# Side-chain mutations in a minibinder against a cysteine proteinase inhibitor

The target is a cysteine proteinase inhibitor from Amaranthaceae.

Target sequence: MSSSNNLAGGWFPVDPNSPKIQKLARWAVDEENKKPSAYKLEYKGTFKAEEQIVEARNSRISLEAVRVPFAASNKEWHKYQAIVYEDLNNNLELKEFKPLLQANDDECIAVAN

Starting binder sequence: NNLTQEERDRRAEERFRLYTRFIYSDDTPDHKKATADAILRLLRRKYKASDATLERIEAEVRKILAQ

Predicted structure:
């Protein structure tokens, strides 16, 4: 009943803790860190992952990372969504990397007590 | 001009061979099965493979998953 295969766009869930998904998530964070920014992201984990097969494979990865500012000691935990494209020749491309807003994608209402 | 059913089935089998790399690269049997199911759905929907061809491909998937 909870199988959400083919909800919209043919996305199916995969284990977010699998070594392959963790490798893709780390790679996505490293690719994002190549962009100029006031901080670097440190990957902390993946909490949701989905895949679809079209002409190649897309992975939609929901991950956590810590922002480490260059000028300050404060670290902030944030959630992000990445879309990683994997072609049939083992090439990867980061298609999208965006922060998840707590109100829009909040599966867990994690409020710091 | 439209493709014959024989030609659609041949293309579907060629594409299946290419997509098997994703099945082999997946970590677990459940993941491999989910990928195979998505491939079969693509071959039916986009490549218009016949039921007979899909059944043959499904049998091959079972052999791959048993390894």
């Amino acid at each position: 009943m909870s199988s959400s295969n083919n909800l919209a766009g043919g996305w199916f869930p995969v284990d977010p803790n699998s070594p392959k998904i963790q490798k893709l998530a780390r790679w996505a964070v490293d690719e994002e860190n190549k962009k100029p920014s006031a901080y670097k992201l440190e990957y902390k984990g993946t909490f949701k992952a989905e895949e679809q097969i079209v002409e190649a494979r897309n992975s939609r990865i929901s991950l956590e990372a810590v922002r480490v500012p260059f000028a300050a000691s404060n670290k902030e935990w944030h959630k992000y969504q990445a879309i990683v494209y994997e072609d049939l020749n083992n090439n990867l491309e980061l298609k999208e990397f965006k922060p998840l807003l707590q109100a829009n994608d909040d599966e867990c209402i994690a409020v710091a007590n | 001009n439209n493709l014959t059913q024989e030609e659609r089935d041949r293309r579907a089998e060629e594409r299946f061979r290419l997509y098997t790399r994703f099945i082999y690269s997946d970590d677990t049997p459940d993941h491999k099965k989910a990928t195979a199911d998505a491939i079969l759905r693509l071959l039916r929907r986009k490549y218009k493979a016949s039921d007979a061809t899909l059944e043959r491909i499904e049998a091959e998937v079972r052999k791959i998953l048993a390894q």

All structures and binding outcomes described here come from computation, and none has been measured.

## 1. Y19N, H31W and K46R

On this prediction, Y19N, H31W and K46R would make binding far weaker than that of the starting design, which remains the incumbent. In that design, binder Y19 lies against target I53, E55 and L88, H31 hydrogen-bonds to target E51, and K46 forms a salt bridge with target E55. The candidate cannot be placed reliably on the target. Asparagine offers less nonpolar surface and tryptophan may crowd the site, but neither effect is isolated.

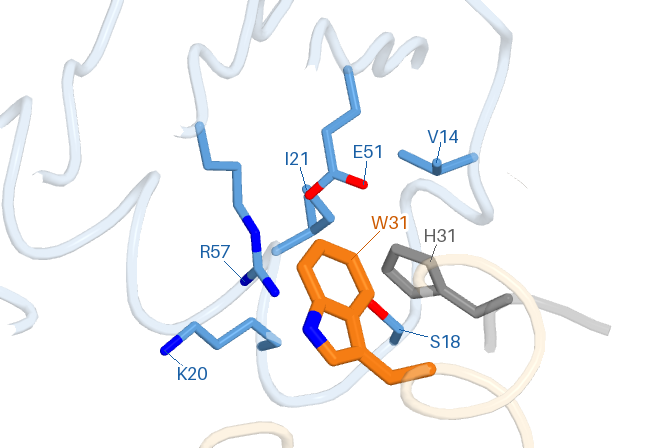
H31W near target V14, E51 and R57, with the old side chain in gray, the new one in orange and target residues in blue. These views use one predicted model apiece and draw its polar contacts as dashes; a bond that most other predictions lack is treated as absent in the text.

## 2. Y24R, T28D and T35I

With Y24R, T28D and T35I, predicted binding deteriorates sharply, and no dependable pose emerges. Binder Y24 in the first helix and T28 in the loop make no lasting target contact, while T35 in the second helix only grazes target F12, E51, I53 and R57. These sparse contacts do not explain so large a loss.

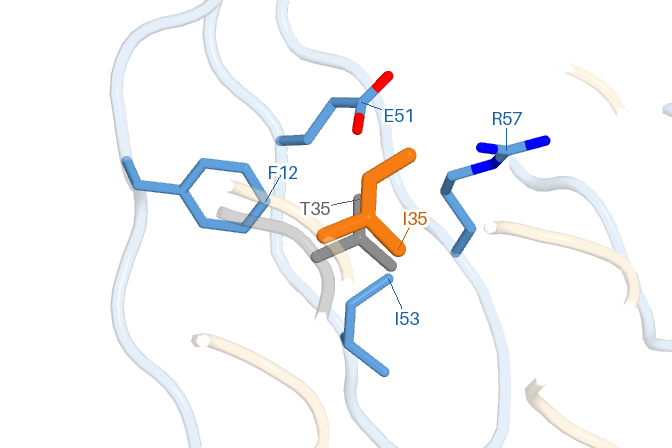
T35I with target F12, E51, I53 and R57.

## 3. R15M and D26E

Under R15M and D26E, modelled binding to the target is worse. Binder position 15 stays peripheral. The longer acid at loop position 26 keeps the salt bridge to target R57 and adds one to K20, but remains near the like charge of E51. Meanwhile, binder H31 loses its hydrogen bond to target E51, and D27 its packing against target K20. The added ion pair may not repay these disturbances.

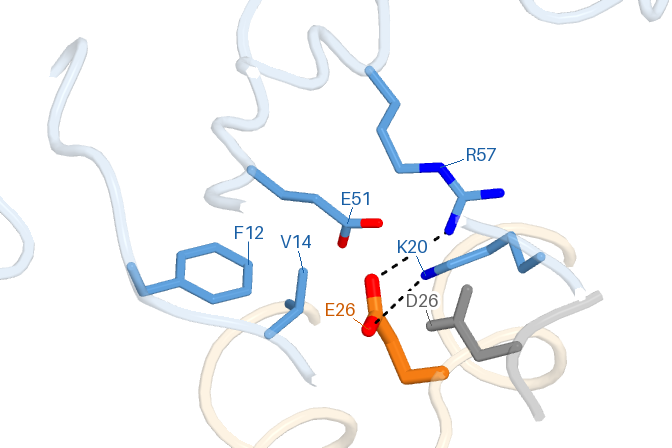
D26E with target K20, E51 and R57.

## 4. D26G and R41Y

If D26G and R41Y are engineered into this binder, the target is predicted to find it a looser partner. Tyrosine gives binder position 41 a new contact with target A8. Glycine, however, removes the salt bridge to target R57, and binder D27 stops packing against target P19 and K20. A less firmly anchored loop is a plausible cause.

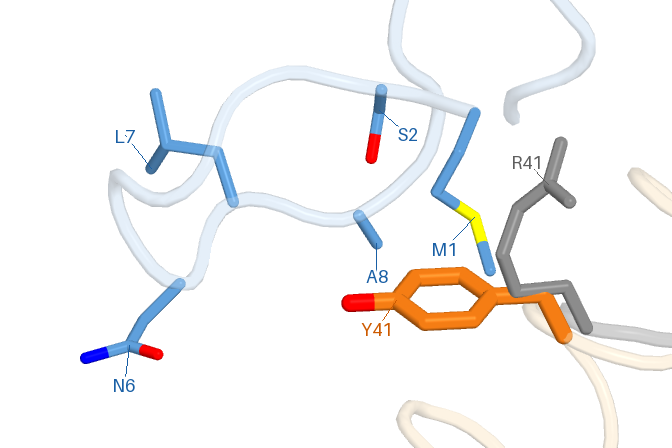
R41Y with target N6, L7 and A8.

## 5. R15E and F22R

For the R15E and F22R variant, we would expect binding to be much weaker than the incumbent's. Binder R15 only brushes the target, whereas F22, in the first helix, nestles among target I53, A56, R57, E86 and L88. The candidate has no convincing pose. Replacing the ring with a positive charge beside target R57 is the likelier cause.

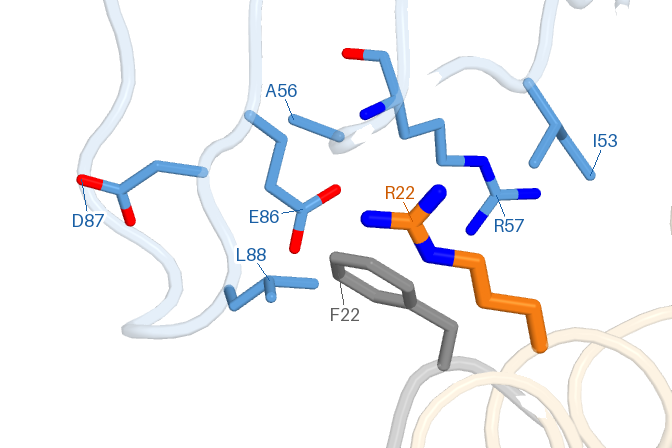
F22R with target I53, A56, R57, E86 and L88.

## 6. D27F and I39W

On this prediction, D27F and I39W would weaken binding greatly, leaving the pose uncertain. Binder D27 hydrogen-bonds to target S18 and the backbone of K20, which a phenylalanine side chain cannot do. Binder I39 rests on target I53, where tryptophan may be too bulky.

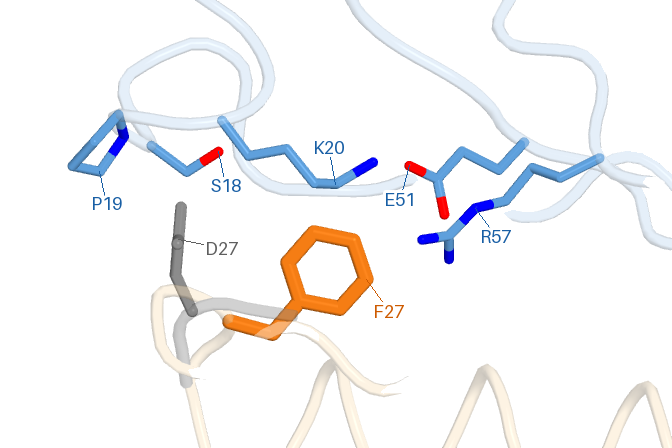
D27F, laid onto the earlier design's pose, with target S18, P19 and K20.

## 7. A34K and R45E

With A34K and R45E, predicted binding improves, and the candidate becomes the incumbent. Both mutations lie in the second helix. Lysine preserves the alanine's packing against target F12 and adds a hydrogen bond to the backbone of P13. Glutamate, replacing an arginine with no persistent contact, touches target A8 and bonds to its backbone. Either addition could help secure this helix.

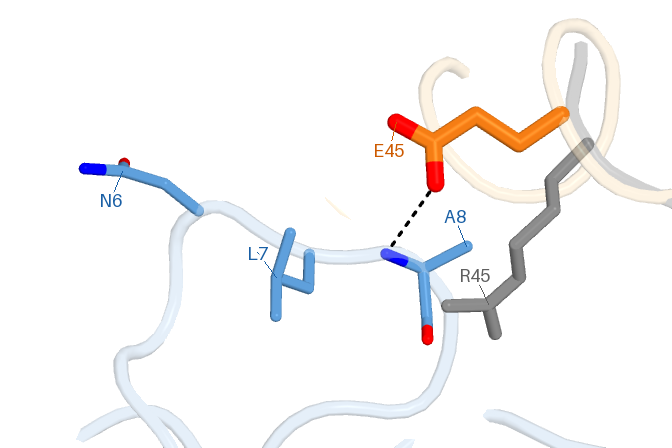
R45E with target N6, L7 and A8.

## 8. S25E and H31D

Under S25E and H31D, computed binding is worse, so neither is retained here. Binder S25 hydrogen-bonds to target R57, but the glutamate finds no stable partner. Aspartate at position 31 stays against target V14 while trading the hydrogen bond to E51 for one to the backbone of D15. Binder Y19 also leaves target I53. Some contacts form elsewhere, apparently without offsetting the losses.

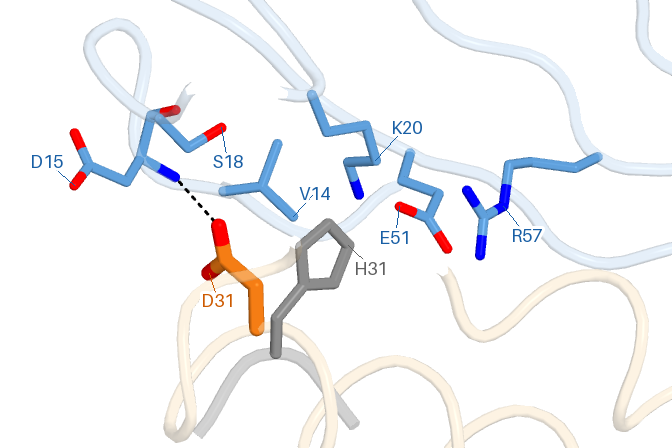
H31D with target V14, D15 and E51.

## 9. R21L and F22N

If R21L and F22N are introduced, the target is expected to find the binder a far looser partner. In the incumbent, binder R21 hydrogen-bonds to target N89 and the backbone of L88, beside the patch covered by binder F22. Leucine cannot supply those bonds, and asparagine is small and polar. Together these changes may account for the lack of a credible pose.

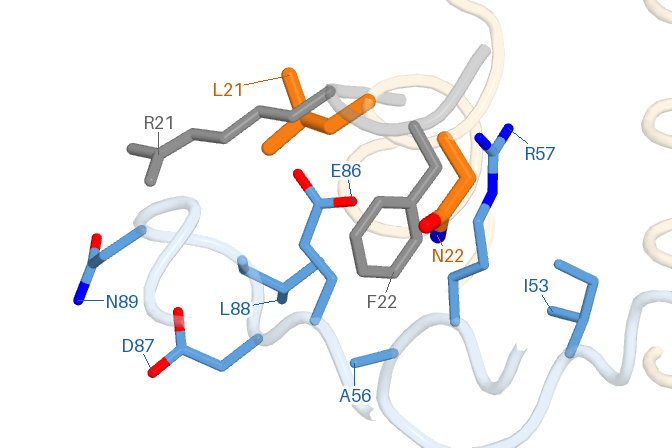
F22N and R21L with target R57, E86, L88 and N89.

## 10. R15L, S25E and L42V

For the R15L, S25E and L42V variant, we would expect stronger binding than the incumbent's, and all three mutations are carried forward. Binder L15 gives up a hydrogen bond to the backbone of target E55. V42 settles against target I53, which leucine only skimmed. E25 now forms a salt bridge with target R57, despite nearby E86. Since S25E found no partner in candidate 8, its value probably depends on the accompanying residues.

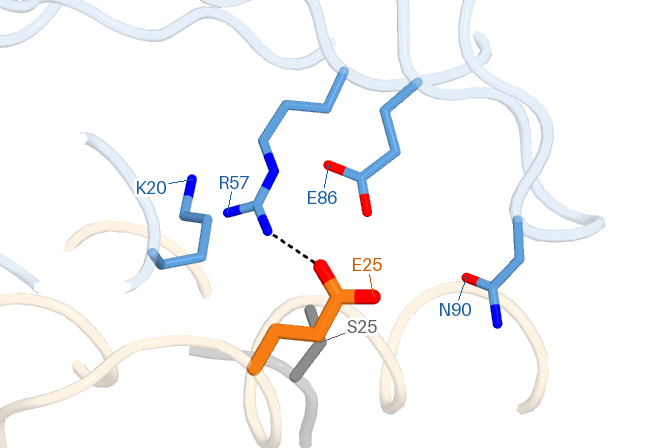
S25E with target R57 and E86.

## 11. Y19M and T28E

On this prediction, Y19M and T28E would make binding stronger, giving a new incumbent. Methionine keeps binder position 19 against target I53 and E55 but loses the tyrosine's backbone hydrogen bonds and its contact with L88. Binder E28 approaches the like charge of target D15. Neither change looks favorable locally, so the benefit may be indirect: binder D26 gains a salt bridge to target K20, Y47 bonds to target E55, and the F22 backbone bonds to target R57.

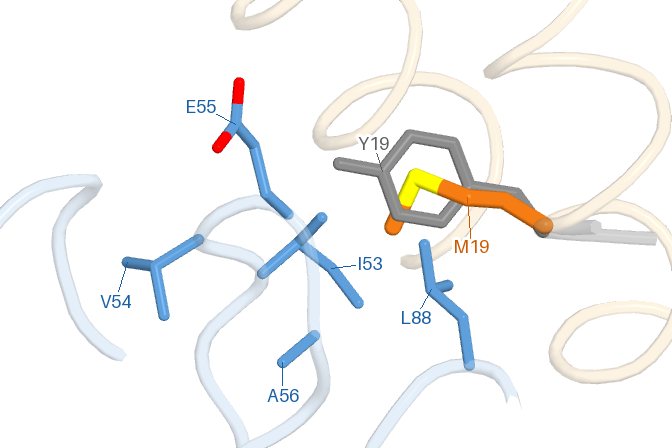
Y19M with target I53, V54, E55 and L88.

## 12. F22L, E28S and Y47E

With F22L, E28S and Y47E, predicted binding deteriorates severely, and no reliable pose is found. Serine removes a like charge near target D15, but leucine shrinks the central side chain at binder position 22. At the end of the second helix, glutamate replaces a tyrosine bonded to target E55, where two acids could repel.

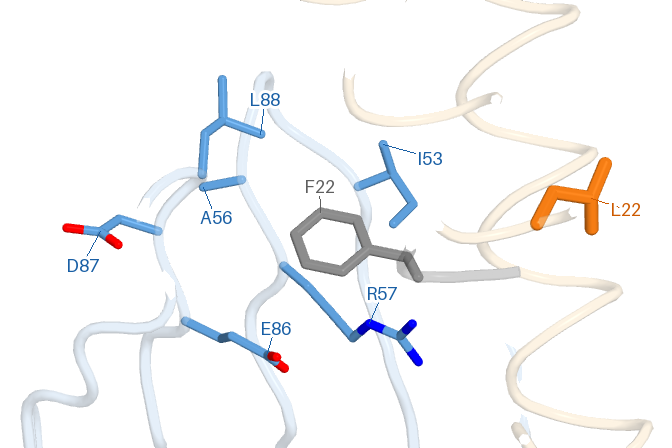
F22L, laid onto the earlier design's pose, with target A56, R57, E86 and L88.

## 13. M19L, F22Y and D26N

Under M19L, F22Y and D26N, modelled binding is much worse and the placement is unresolved, although each mutation is chemically modest. Leucine introduces branching beside target I53, tyrosine adds a hydroxyl to a closely surrounded ring, and asparagine removes the charge that pairs with target K20 and R57. Their individual costs cannot be separated.

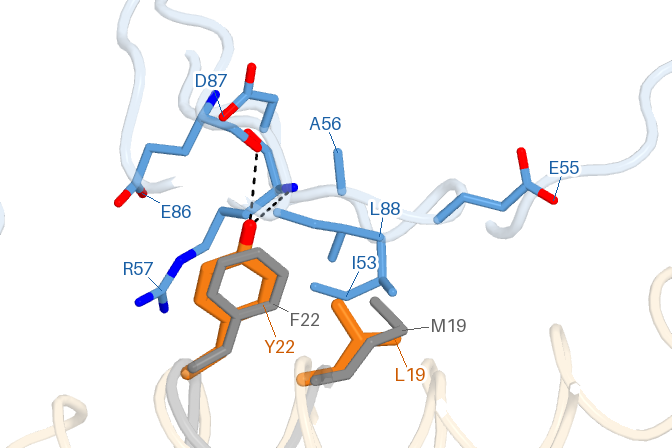
F22Y and M19L with target I53, E55, R57 and L88.

## 14. M19K, E25R and D26E

If M19K, E25R and D26E are built in, the target is predicted to find the binder a much looser partner, with no trustworthy pose. Lysine brings a charge beside nonpolar target I53. Arginine might complement target E86 but could repel R57, and D26E lengthens the acid bridging target K20 and R57. The added positive charge may suit this surface poorly.

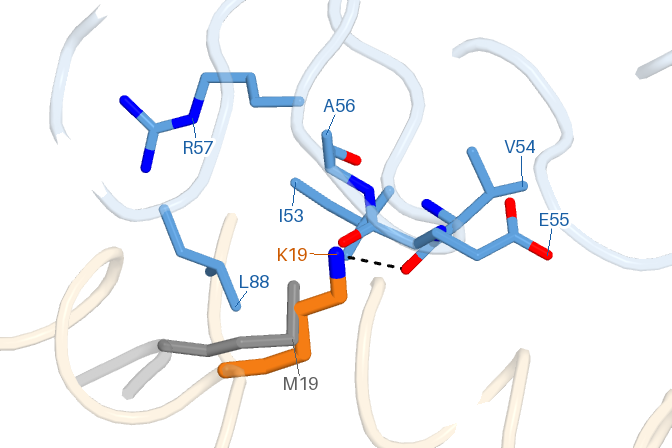
M19K with target I53, E55 and R57.

## 15. H31S and K34R

For the H31S and K34R variant, we would expect weaker binding than the incumbent's. Arginine reproduces the lysine's contacts with target F12 and P13, whereas serine loses the histidine's contacts with target V14 and E51. Binder M19 also disengages from target I53 and E55. The short serine is the more likely liability, though it is not tested alone.

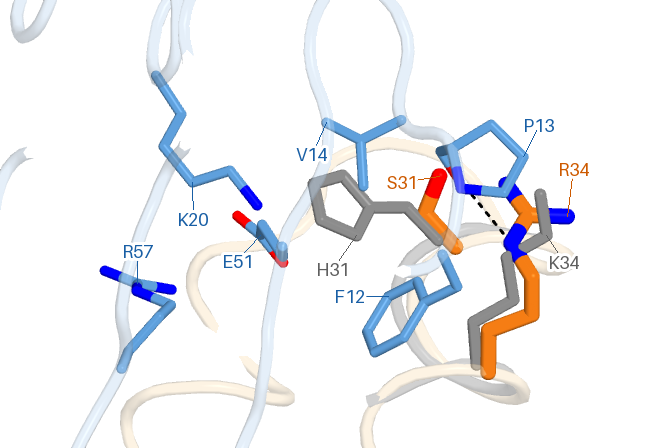
K34R and H31S with target F12, P13, V14 and E51.

## 16. F22V and E25Q

On this prediction, F22V and E25Q would make binding far weaker, without a well-defined pose. Glutamine removes a like charge near target E86, along with any attraction to R57. Valine remains nonpolar but is probably too short to cover the patch between target A56 and L88.

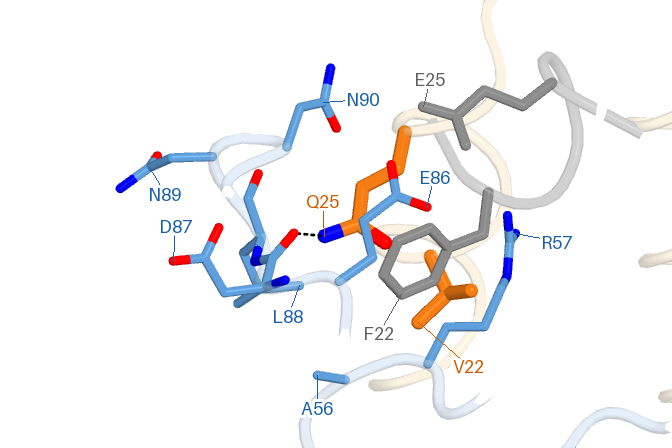
F22V and E25Q with target A56, R57, E86 and L88.

## 17. L18T and F22L

With L18T and F22L, predicted binding deteriorates greatly. Here a pose is available to inspect. Binder T18 still touches target L88, as leucine did. L22 retains target R57 and L88 but no longer reaches A56 or E86. This suggests that the breadth of the phenyl ring matters as well as its hydrophobicity.

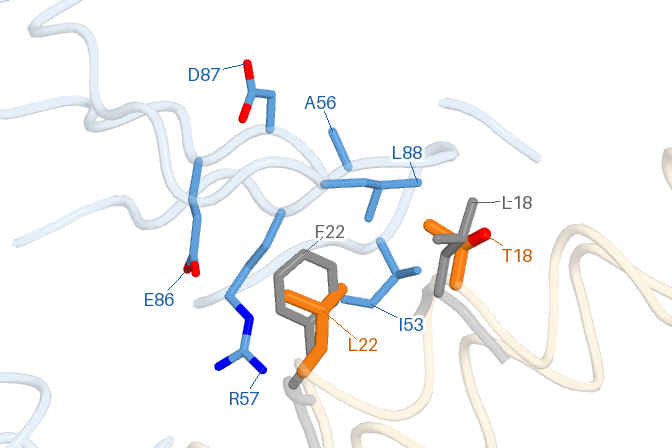
F22L and L18T with target A56, R57, E86 and L88.

## 18. H31D, A36G and E45I

Under H31D, A36G and E45I, computed binding is better, and all three are kept. Binder E45 has by now lost its steady target contact, and isoleucine instead packs against target L7 and A8. D31 again exchanges target E51 for the backbone of D15, while position 36 stays clear of the target. Binder V42 gains target V54, although M19 loses I53 and E55. The new nonpolar packing is a plausible source of the gain, since H31D also appeared in the less favorable candidate 8.

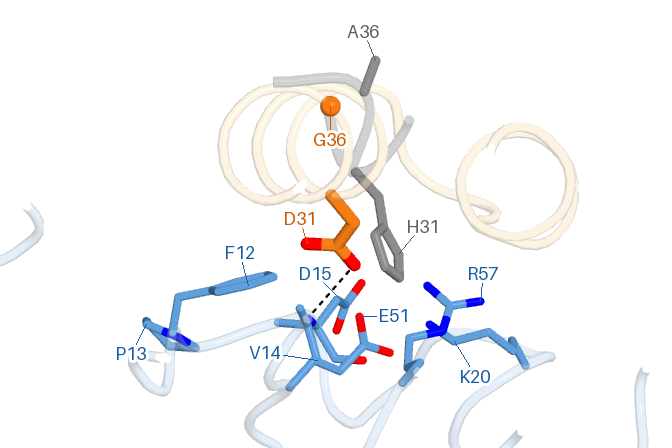
H31D and A36G with target V14, D15 and E51.

## What the predictions favor

Candidate 18 is the best design overall, with a confidently modelled interface and far better predicted binding than the start. It carries R15L, Y19M, S25E, T28E, H31D, A34K, A36G, L42V and R45I.

Final binder sequence: NNLTQEERDRRAEELFRLMTRFIYEDDEPDDKKKTGDAILRVLRIKYKASDATLERIEAEVRKILAQ

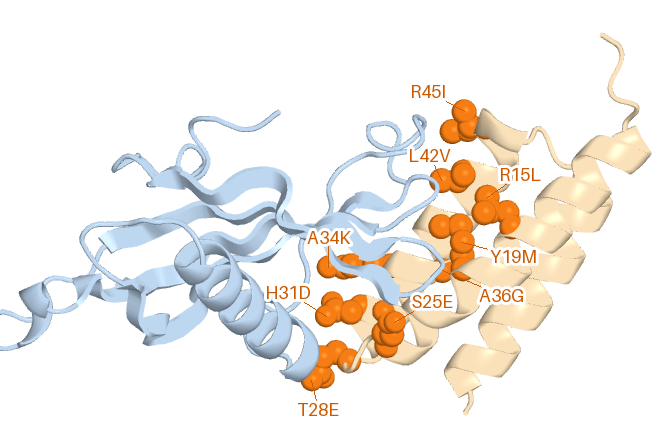
The whole final complex, with the target in pale blue, the binder in pale orange and the side chains that differ from the start as orange spheres.

Because every candidate combines mutations, the preferences at single positions are inferences. In the first helix, the predictions favor phenylalanine at binder position 22, against target A56, R57, E86 and L88. Every candidate replacing it, whether with arginine, asparagine, leucine, tyrosine or valine, fares far worse. Beside it, binder L18 packs on target L88, and R21 bonds to that residue's backbone.

Around the loop, the predictions favor acids facing target K20 and R57. Binder D26 pairs with both, E25 can pair with R57, and D27 sits against target S18 to K20. Position 31 appears to need a polar side chain that both touches target V14 and forms a hydrogen bond, as histidine and aspartate can.

Along the second helix, the favored arrangement places binder K34 across target F12 to the P13 backbone, compact nonpolar A38 and V42 against target I53, I45 on target L7 and A8, and Y47 bonded to target E55. The predictions argue against replacing binder F22, lengthening or neutralizing D26, or introducing bulky aromatics at positions 27, 31 and 39.